Shaping a minibinder against PemK

An arginine on a loop, able to meet aromatic rings and acidic groups at once, marks this site on the growth inhibitor PemK from Faecalitalea cylindroides. Facing it is an 88-residue minibinder with two helices. Every structure and binding effect described here is a computed prediction, with nothing measured.

Target sequence: MIQTSTIITIIHSRRHREMVRYGDVHWCSLPTYNDFILDKNRPCLIISNDFQNQGSSTVQVCPLTTSMKRMDLPCHVHTHCGVVRTEQILTIDKDTVGRRMGALSDAELRQVKTSLMVQLGIL

Starting binder: SKEKEKLLKKIQAKMKKLYDKFMEYEKENQAVLAALVAKFFASTSEKEKSKLAAKIIAVDAEWQKAEKEYDEANAKLDALRKKVAAMN

A model of the two together, with the target as the first chain:
């Protein structure tokens, strides 16, 4: 009898995007031209504030890597999710942000904040 | 350490494989759901609408199950990654 209402509810629930929050790590679809790898999904830390994350079509991210050998620079923050490259600040479309992979601890995020401030010339 | 870094790479590779597989599943299911929904709204038969609604509900239920399974598998790998990252 009220099948249409049920179907509309399902449609709306499937259009709902996963919340994008500061400090979360998401899989992001990013292009790469520099290493012959065609795999575009990469972990990225959300560094934009939650007002932008909720209200804008774009977010700012920093990628993470596990392949950062022989580089121990202040712009590289070691976390349980990988090494955050704070020298690589990217603005990306929220449509390229995939599912949440994990989240940094408050301690790890404090280190990222300090590193970003240094990178941006604030400290 | 070198052994810790190697373990973290392996865990991340498993997480990526899990994610890539689930993303393919979601793409396929989105196409199936969209087709059923289009037929539901185009139909003028109450019997046909009822059958289509049942199929739509079933697809959504299977998708919810798959989402839970993905979330659980990802959470286990993330927890393991945290443990390995905490090793000396």

That arginine, the target's Arg99, initially meets binder Tyr19, Phe22, Glu26, Glu67 and Tyr70. One end of the binder lies along the target helix bearing Ile7, Ile10 and Arg14, and the other reaches target Thr66 and His80. Each variant adds mutations to the incumbent, the best binder so far.

What follows from Glu5Asp/Glu26Leu? The variant is predicted to bind much more weakly and is dropped. Binder Glu5 only grazes the target, while Glu26 forms a salt bridge with target Arg99 that leucine cannot make. That loss may contribute, but the variant has no reliable modelled placement to confirm it.

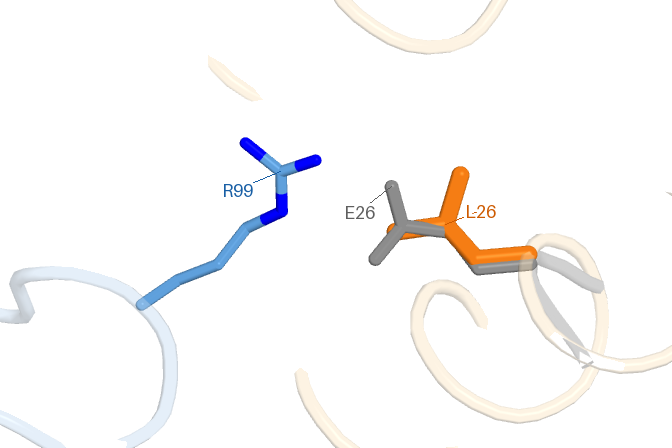
Glu26Leu is laid onto the incumbent's pose near target Arg99, with the old side chain gray, the new one orange and the target's residues blue. These views use one predicted model apiece and draw its polar contacts as dashes; the text follows the consensus of the predictions, so the two can differ.

How does Glu26Met/Ile56Leu/Asp60Thr/Arg81Leu fare? It is predicted to bind far more weakly, so the starting design stays. The mutations remove the acids paired with target Arg99 and Arg14, reshape a contact with target Ile7 and Ile10, and remove a hydrogen bond donor to the backbone of target His80. Losing both salt bridges is a plausible cause, though no dependable pose emerges.

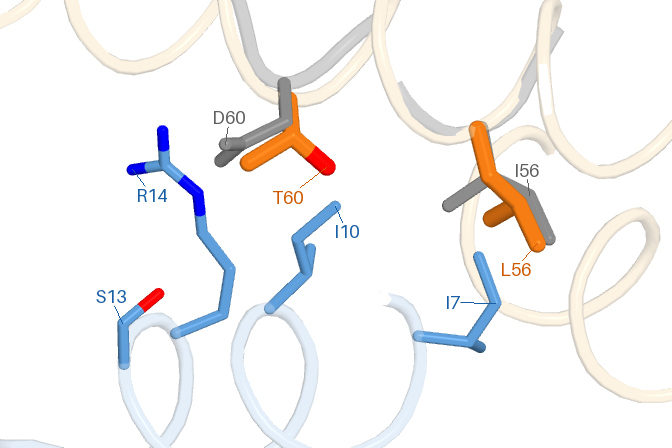
Asp60Thr/Ile56Leu is overlaid on the incumbent's pose beside target Ile7, Ile10 and Arg14.

What about Tyr70His/Asp78Glu? Predicted binding is about the same, and neither mutation is kept. The smaller ring at binder position 70 largely loses touch with target Arg99, while the longer acid at 78 gains a hydrogen bond to target His80. The two effects may cancel, or both may be small.

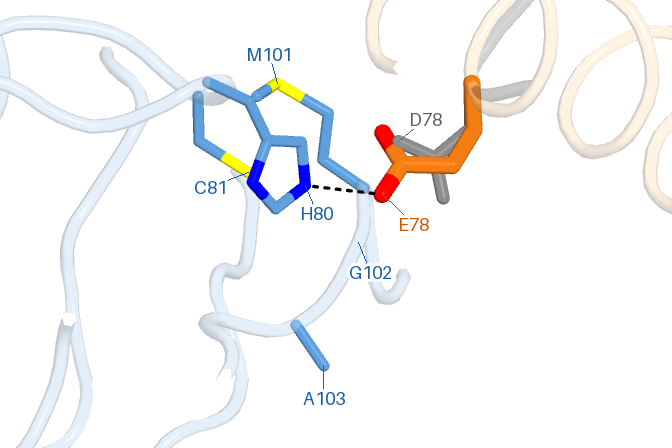
Asp78Glu is shown with target His80, Gly102 and Ala103.

What does Gln12Asn/Lys16Asp do? This pair is predicted to bind much more weakly and is discarded. In the incumbent, Gln12 rests against target Thr66 and Met101, and Lys16 lies on target Trp27 while pairing with target Asp39. An aspartate could turn that attraction into repulsion, and asparagine has less reach than glutamine, but without a trustworthy pose both explanations remain inferences.

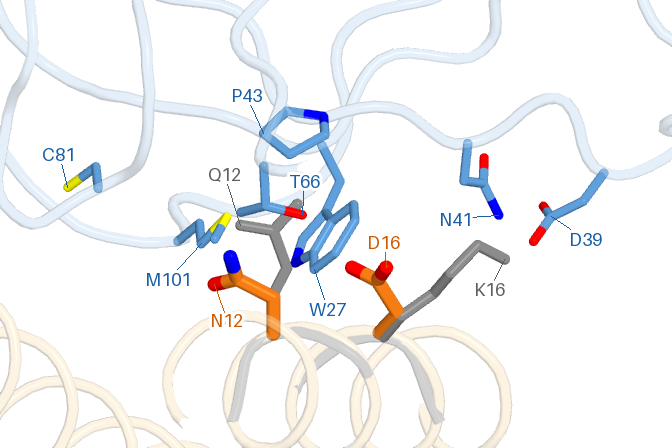
Gln12Asn/Lys16Asp is superimposed on the incumbent's pose near target Trp27, Asp39, Thr66 and Met101.

How does Lys16Trp/Ser50Thr compare? The variant is predicted to bind about as tightly as the incumbent, which remains. Binder Trp16 gives up the salt bridge but spreads over target Trp27, Arg42, Pro43 and Thr66, while position 50 loses its hydrogen bond to target Gln3. Broader packing may offset the losses, and a positive charge at 16 appears dispensable.

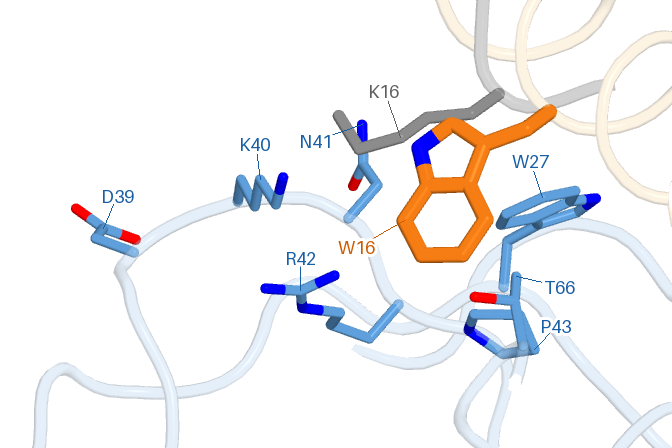
Lys16Trp appears among target Trp27, Asp39, Arg42, Pro43 and Thr66.

What happens with Asp60Asn/Arg81Ile? The variant is predicted to bind more tightly and becomes the incumbent. Binder Asn60 still touches target Ile10 and hydrogen bonds to target Arg14, without the salt bridge. Ile81 stays against target His80, whose backbone now bonds to binder Gln12 instead of Arg81. Neutral side chains seem to serve at both positions, although neither mutation can be credited alone.

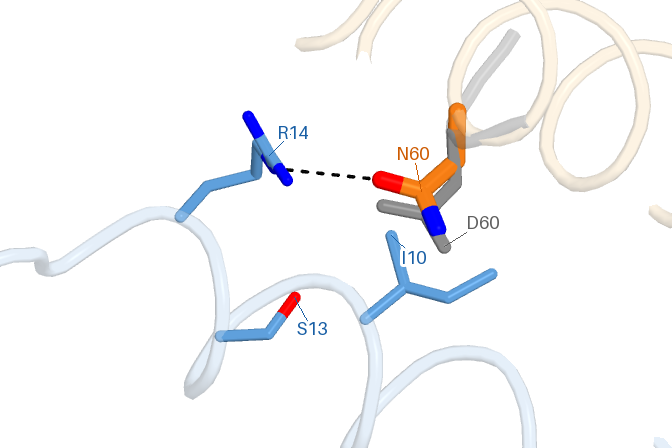
Asp60Asn is shown beside target Ile10, Ser13 and Arg14.

Where does Glu5Ile/Phe40Tyr/Lys82Ile/Ala85Ile lead? It is predicted to bind far more weakly and is set aside. Binder position 5 trades the salt bridge it now makes with target Arg70 for contact with target Met68. Tyr40 adds hydrogen bonds to target Thr4, and both Ile82 and Ile85 touch target His80. The lost charge pair may matter, but these mostly reasonable contacts do not explain so large a decline.

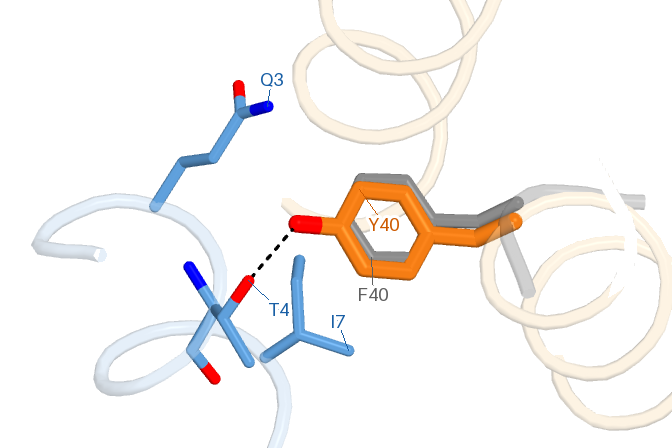
Phe40Tyr is drawn with target Gln3, Thr4 and Ile7.

What is the effect of Asn60Tyr/Tyr70Met? Much weaker binding is predicted, and the incumbent stands. A bulky tyrosine may not fit where binder Asn60 meets target Ile10 and Arg14, and methionine removes the ring lying against target Arg99. The variant cannot be placed with confidence, so the cause is unresolved.

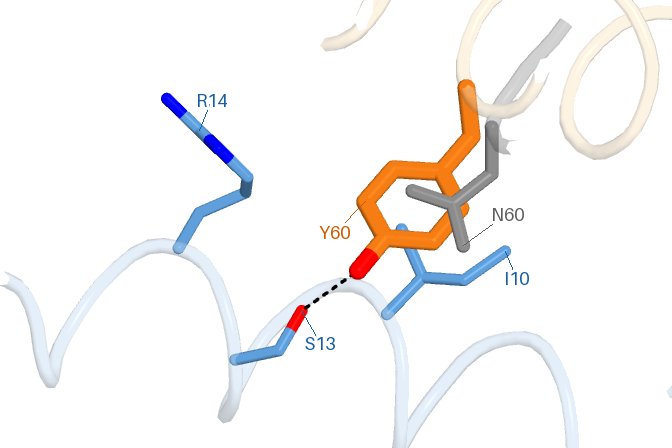
Asn60Tyr appears beside target Ile10, Ser13 and Arg14.

And Trp63Tyr/Tyr70Phe? This variant is predicted to bind more tightly, and both mutations are carried forward. Binder Tyr63 preserves the packing against target Arg14 and adds a hydrogen bond to target Arg99, which Phe70 still covers. Binder Asn29 and Gln30 gain hydrogen bonds to target Arg14, while Glu26 and Glu67 each lose a salt bridge. Rings and neutral polar groups seem to suit these arginines, whose flat charged ends can both stack and donate hydrogen bonds.

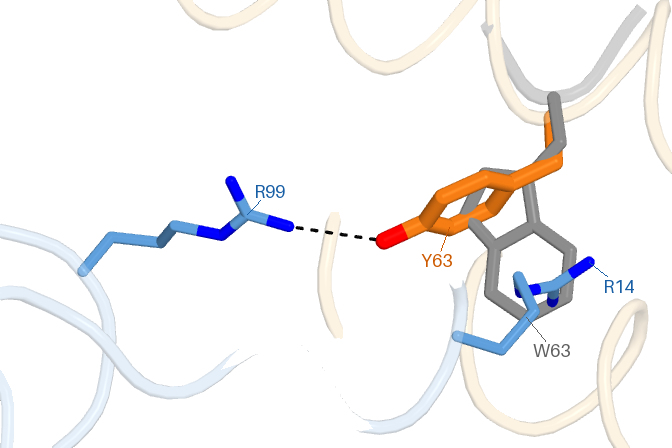
Trp63Tyr is shown with target Arg14 and Arg99.

What comes of Tyr63Val/Glu67Arg? The pair is predicted to bind much more weakly and is rejected. Binder Val63 makes no lasting contact where tyrosine reaches both target arginines. Arg67 puts a positive charge beside target Arg99 in place of a salt bridge. Lost packing and repulsion probably outweigh the new pairing of binder Asp71 with that arginine.

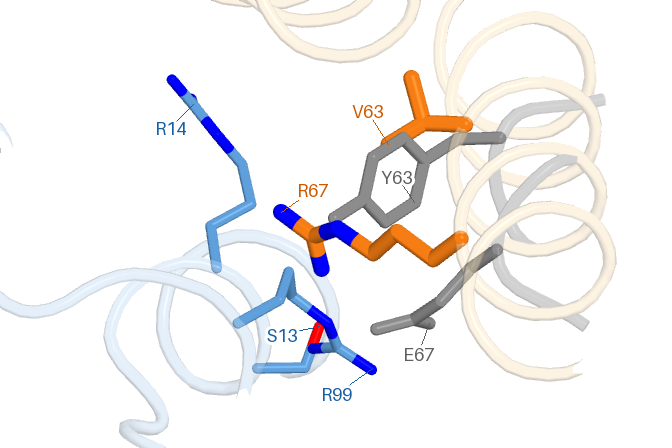
Glu67Arg/Tyr63Val is drawn near target Arg14 and Arg99.

How does Gln12Trp/Asp78Glu/Ile81Leu/Ala85Phe perform? Predicted to bind more tightly, it takes over as incumbent. Binder Trp12 covers target Pro43, Leu64, Thr65, Thr66 and Met101 and hydrogen bonds to the backbone of target Cys81, a good use of a broad nonpolar ring with one donor. Glu78 bonds to target His80 and the backbone of target Ala103. Leu81 keeps contact with that histidine, and Phe85 extends across target His78, Thr79 and His80. Fuller coverage probably helps, though the individual shares are unknown.

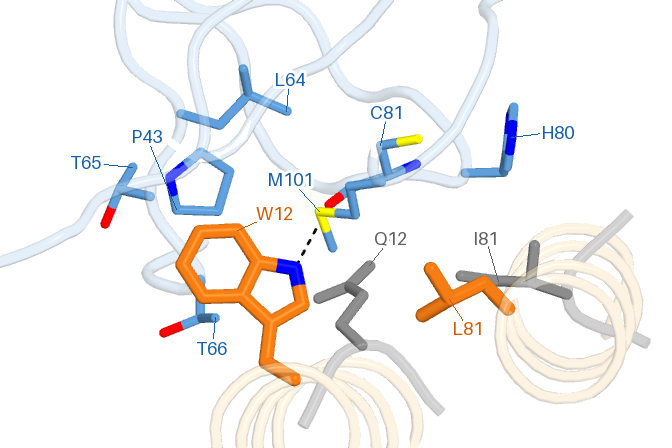
Gln12Trp/Ile81Leu is shown among target Pro43, Leu64, Thr66, His80 and Met101.

What results from Leu33Pro/Ile57Phe/Glu78Ala/Lys82Gln? The variant is predicted to bind more weakly and is not kept. Proline loses binder Leu33's contacts with target Ile10 and Arg14 and may distort the first helix, while alanine removes Glu78's hydrogen bonds. Phe57 reaches more of the target helix and Gln82 still touches target His80, apparently without making up the difference.

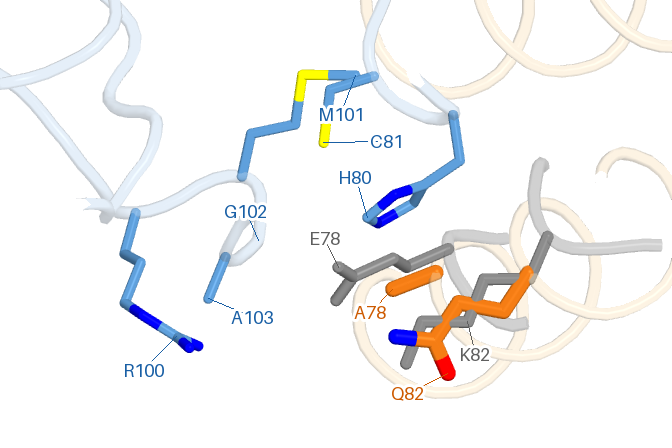
Glu78Ala/Lys82Gln appears with target His80, Met101, Gly102 and Ala103.

How does Phe41Asn/Lys49Arg turn out? Predicted binding hardly moves, and the incumbent is retained. Asn41 loses the phenylalanine's contacts with target Ile7 and Ile11, while binder position 49 remains marginal. Either Phe41 contributes little, or a regained salt bridge between binder Lys16 and target Asp39 compensates.

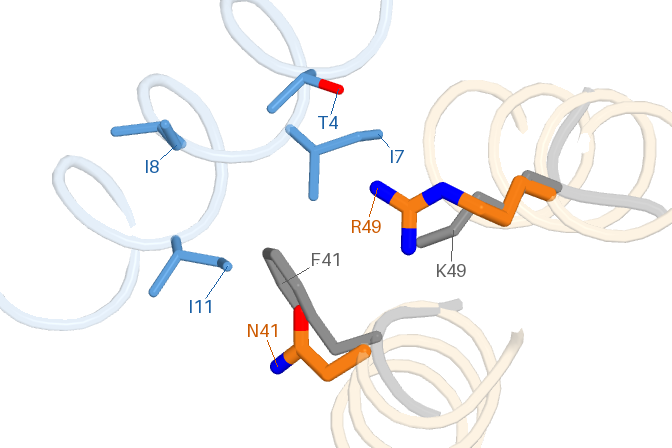
Phe41Asn/Lys49Arg is shown near target Thr4, Ile7 and Ile11.

What follows from Met15Tyr/Ile56Val/Phe70Ile/Phe85Leu? This combination is predicted to bind more weakly, leaving the incumbent in place. Binder position 15 loses target Met101, Ile70 scarcely reaches target Arg99, and Leu85 retains only target His80. Val56 keeps the same partners. Thinner packing is a likely cause, especially as binder Trp12 also loses contact with target Met101.

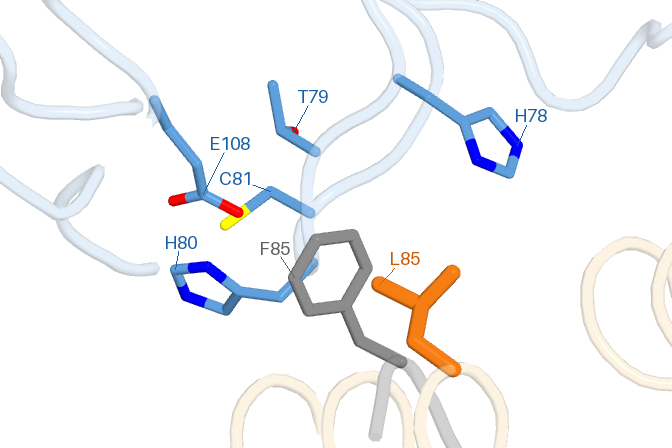
Phe85Leu is drawn beside target His78, Thr79 and His80.

What about Asn29Asp/Phe70Tyr? It is predicted to bind about equally well and is not adopted. Binder Asp29 turns a hydrogen bond with target Arg14 into a salt bridge, while neighbouring Gln30 loses its own bond to that arginine. Tyr70 lies against target Arg99 as phenylalanine does, suggesting that either ring serves.

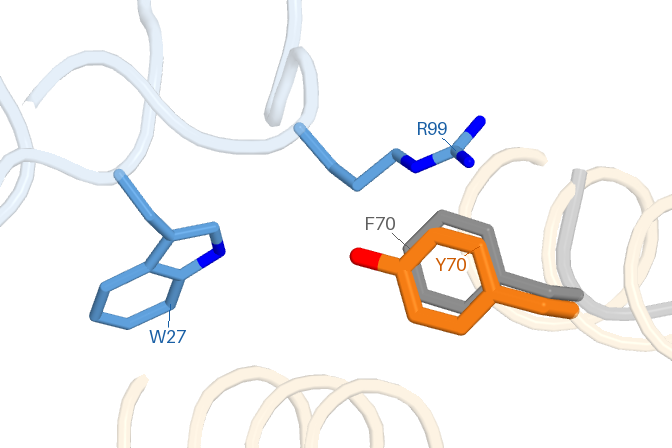
Phe70Tyr appears with target Trp27 and Arg99.

How does Asn29Asp/Phe85Asp compare? The prediction is essentially unchanged, so the incumbent stays. Binder Asp29 again pairs with target Arg14. Asp85 hydrogen bonds to target His78 and touches target His80, but approaches the like charge of target Glu108. These effects may balance, and position 85 does not seem to require a ring.

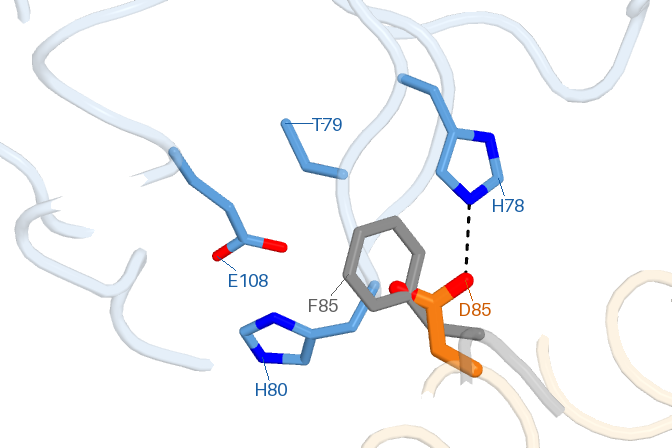
Phe85Asp is shown near target His78, His80 and Glu108.

The best design overall is the starting binder with Gln12Trp/Asp60Asn/Trp63Tyr/Tyr70Phe/Asp78Glu/Arg81Leu/Ala85Phe. It is predicted to bind far more tightly than the start, through a confidently modelled interface.

Final binder: SKEKEKLLKKIWAKMKKLYDKFMEYEKENQAVLAALVAKFFASTSEKEKSKLAAKIIAVNAEYQKAEKEFDEANAKLEALLKKVFAMN

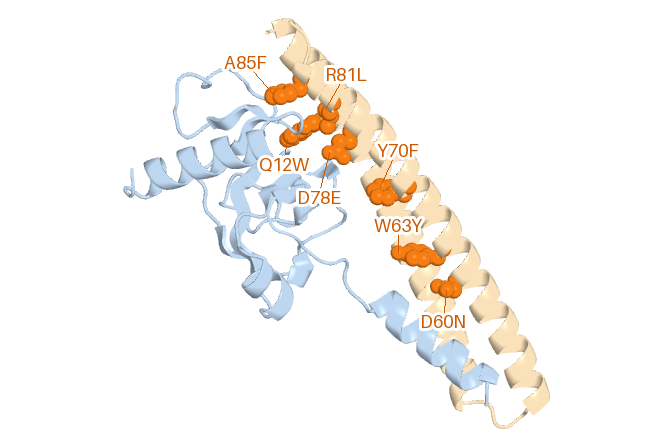
The final complex shows the target in pale blue and the binder in pale orange, with side chains that differ from the start as orange spheres.

Around the target's Arg14 and Arg99, the predictions favor rings and hydrogen bond acceptors on the binder: tyrosine at 63, phenylalanine or tyrosine at 70, a compact amide at 60 and an acid at 67. Around the target's Met101 and His80, they favor tryptophan at binder position 12, methionine at 15, glutamate at 78 and an aliphatic side chain at 81. Nonpolar binder residues at 33, 37, 40 and 56 cover the isoleucines of the target helix, while 41 and 85 appear more tolerant.

Because the mutations come in groups, each preference is an inference. With that caution, the predictions argue against an acid at binder position 16, a positive charge at 67, proline at 33, a bulky ring at 60, nonpolar replacements for Glu26, and aliphatic replacements for the rings at 63 and 70.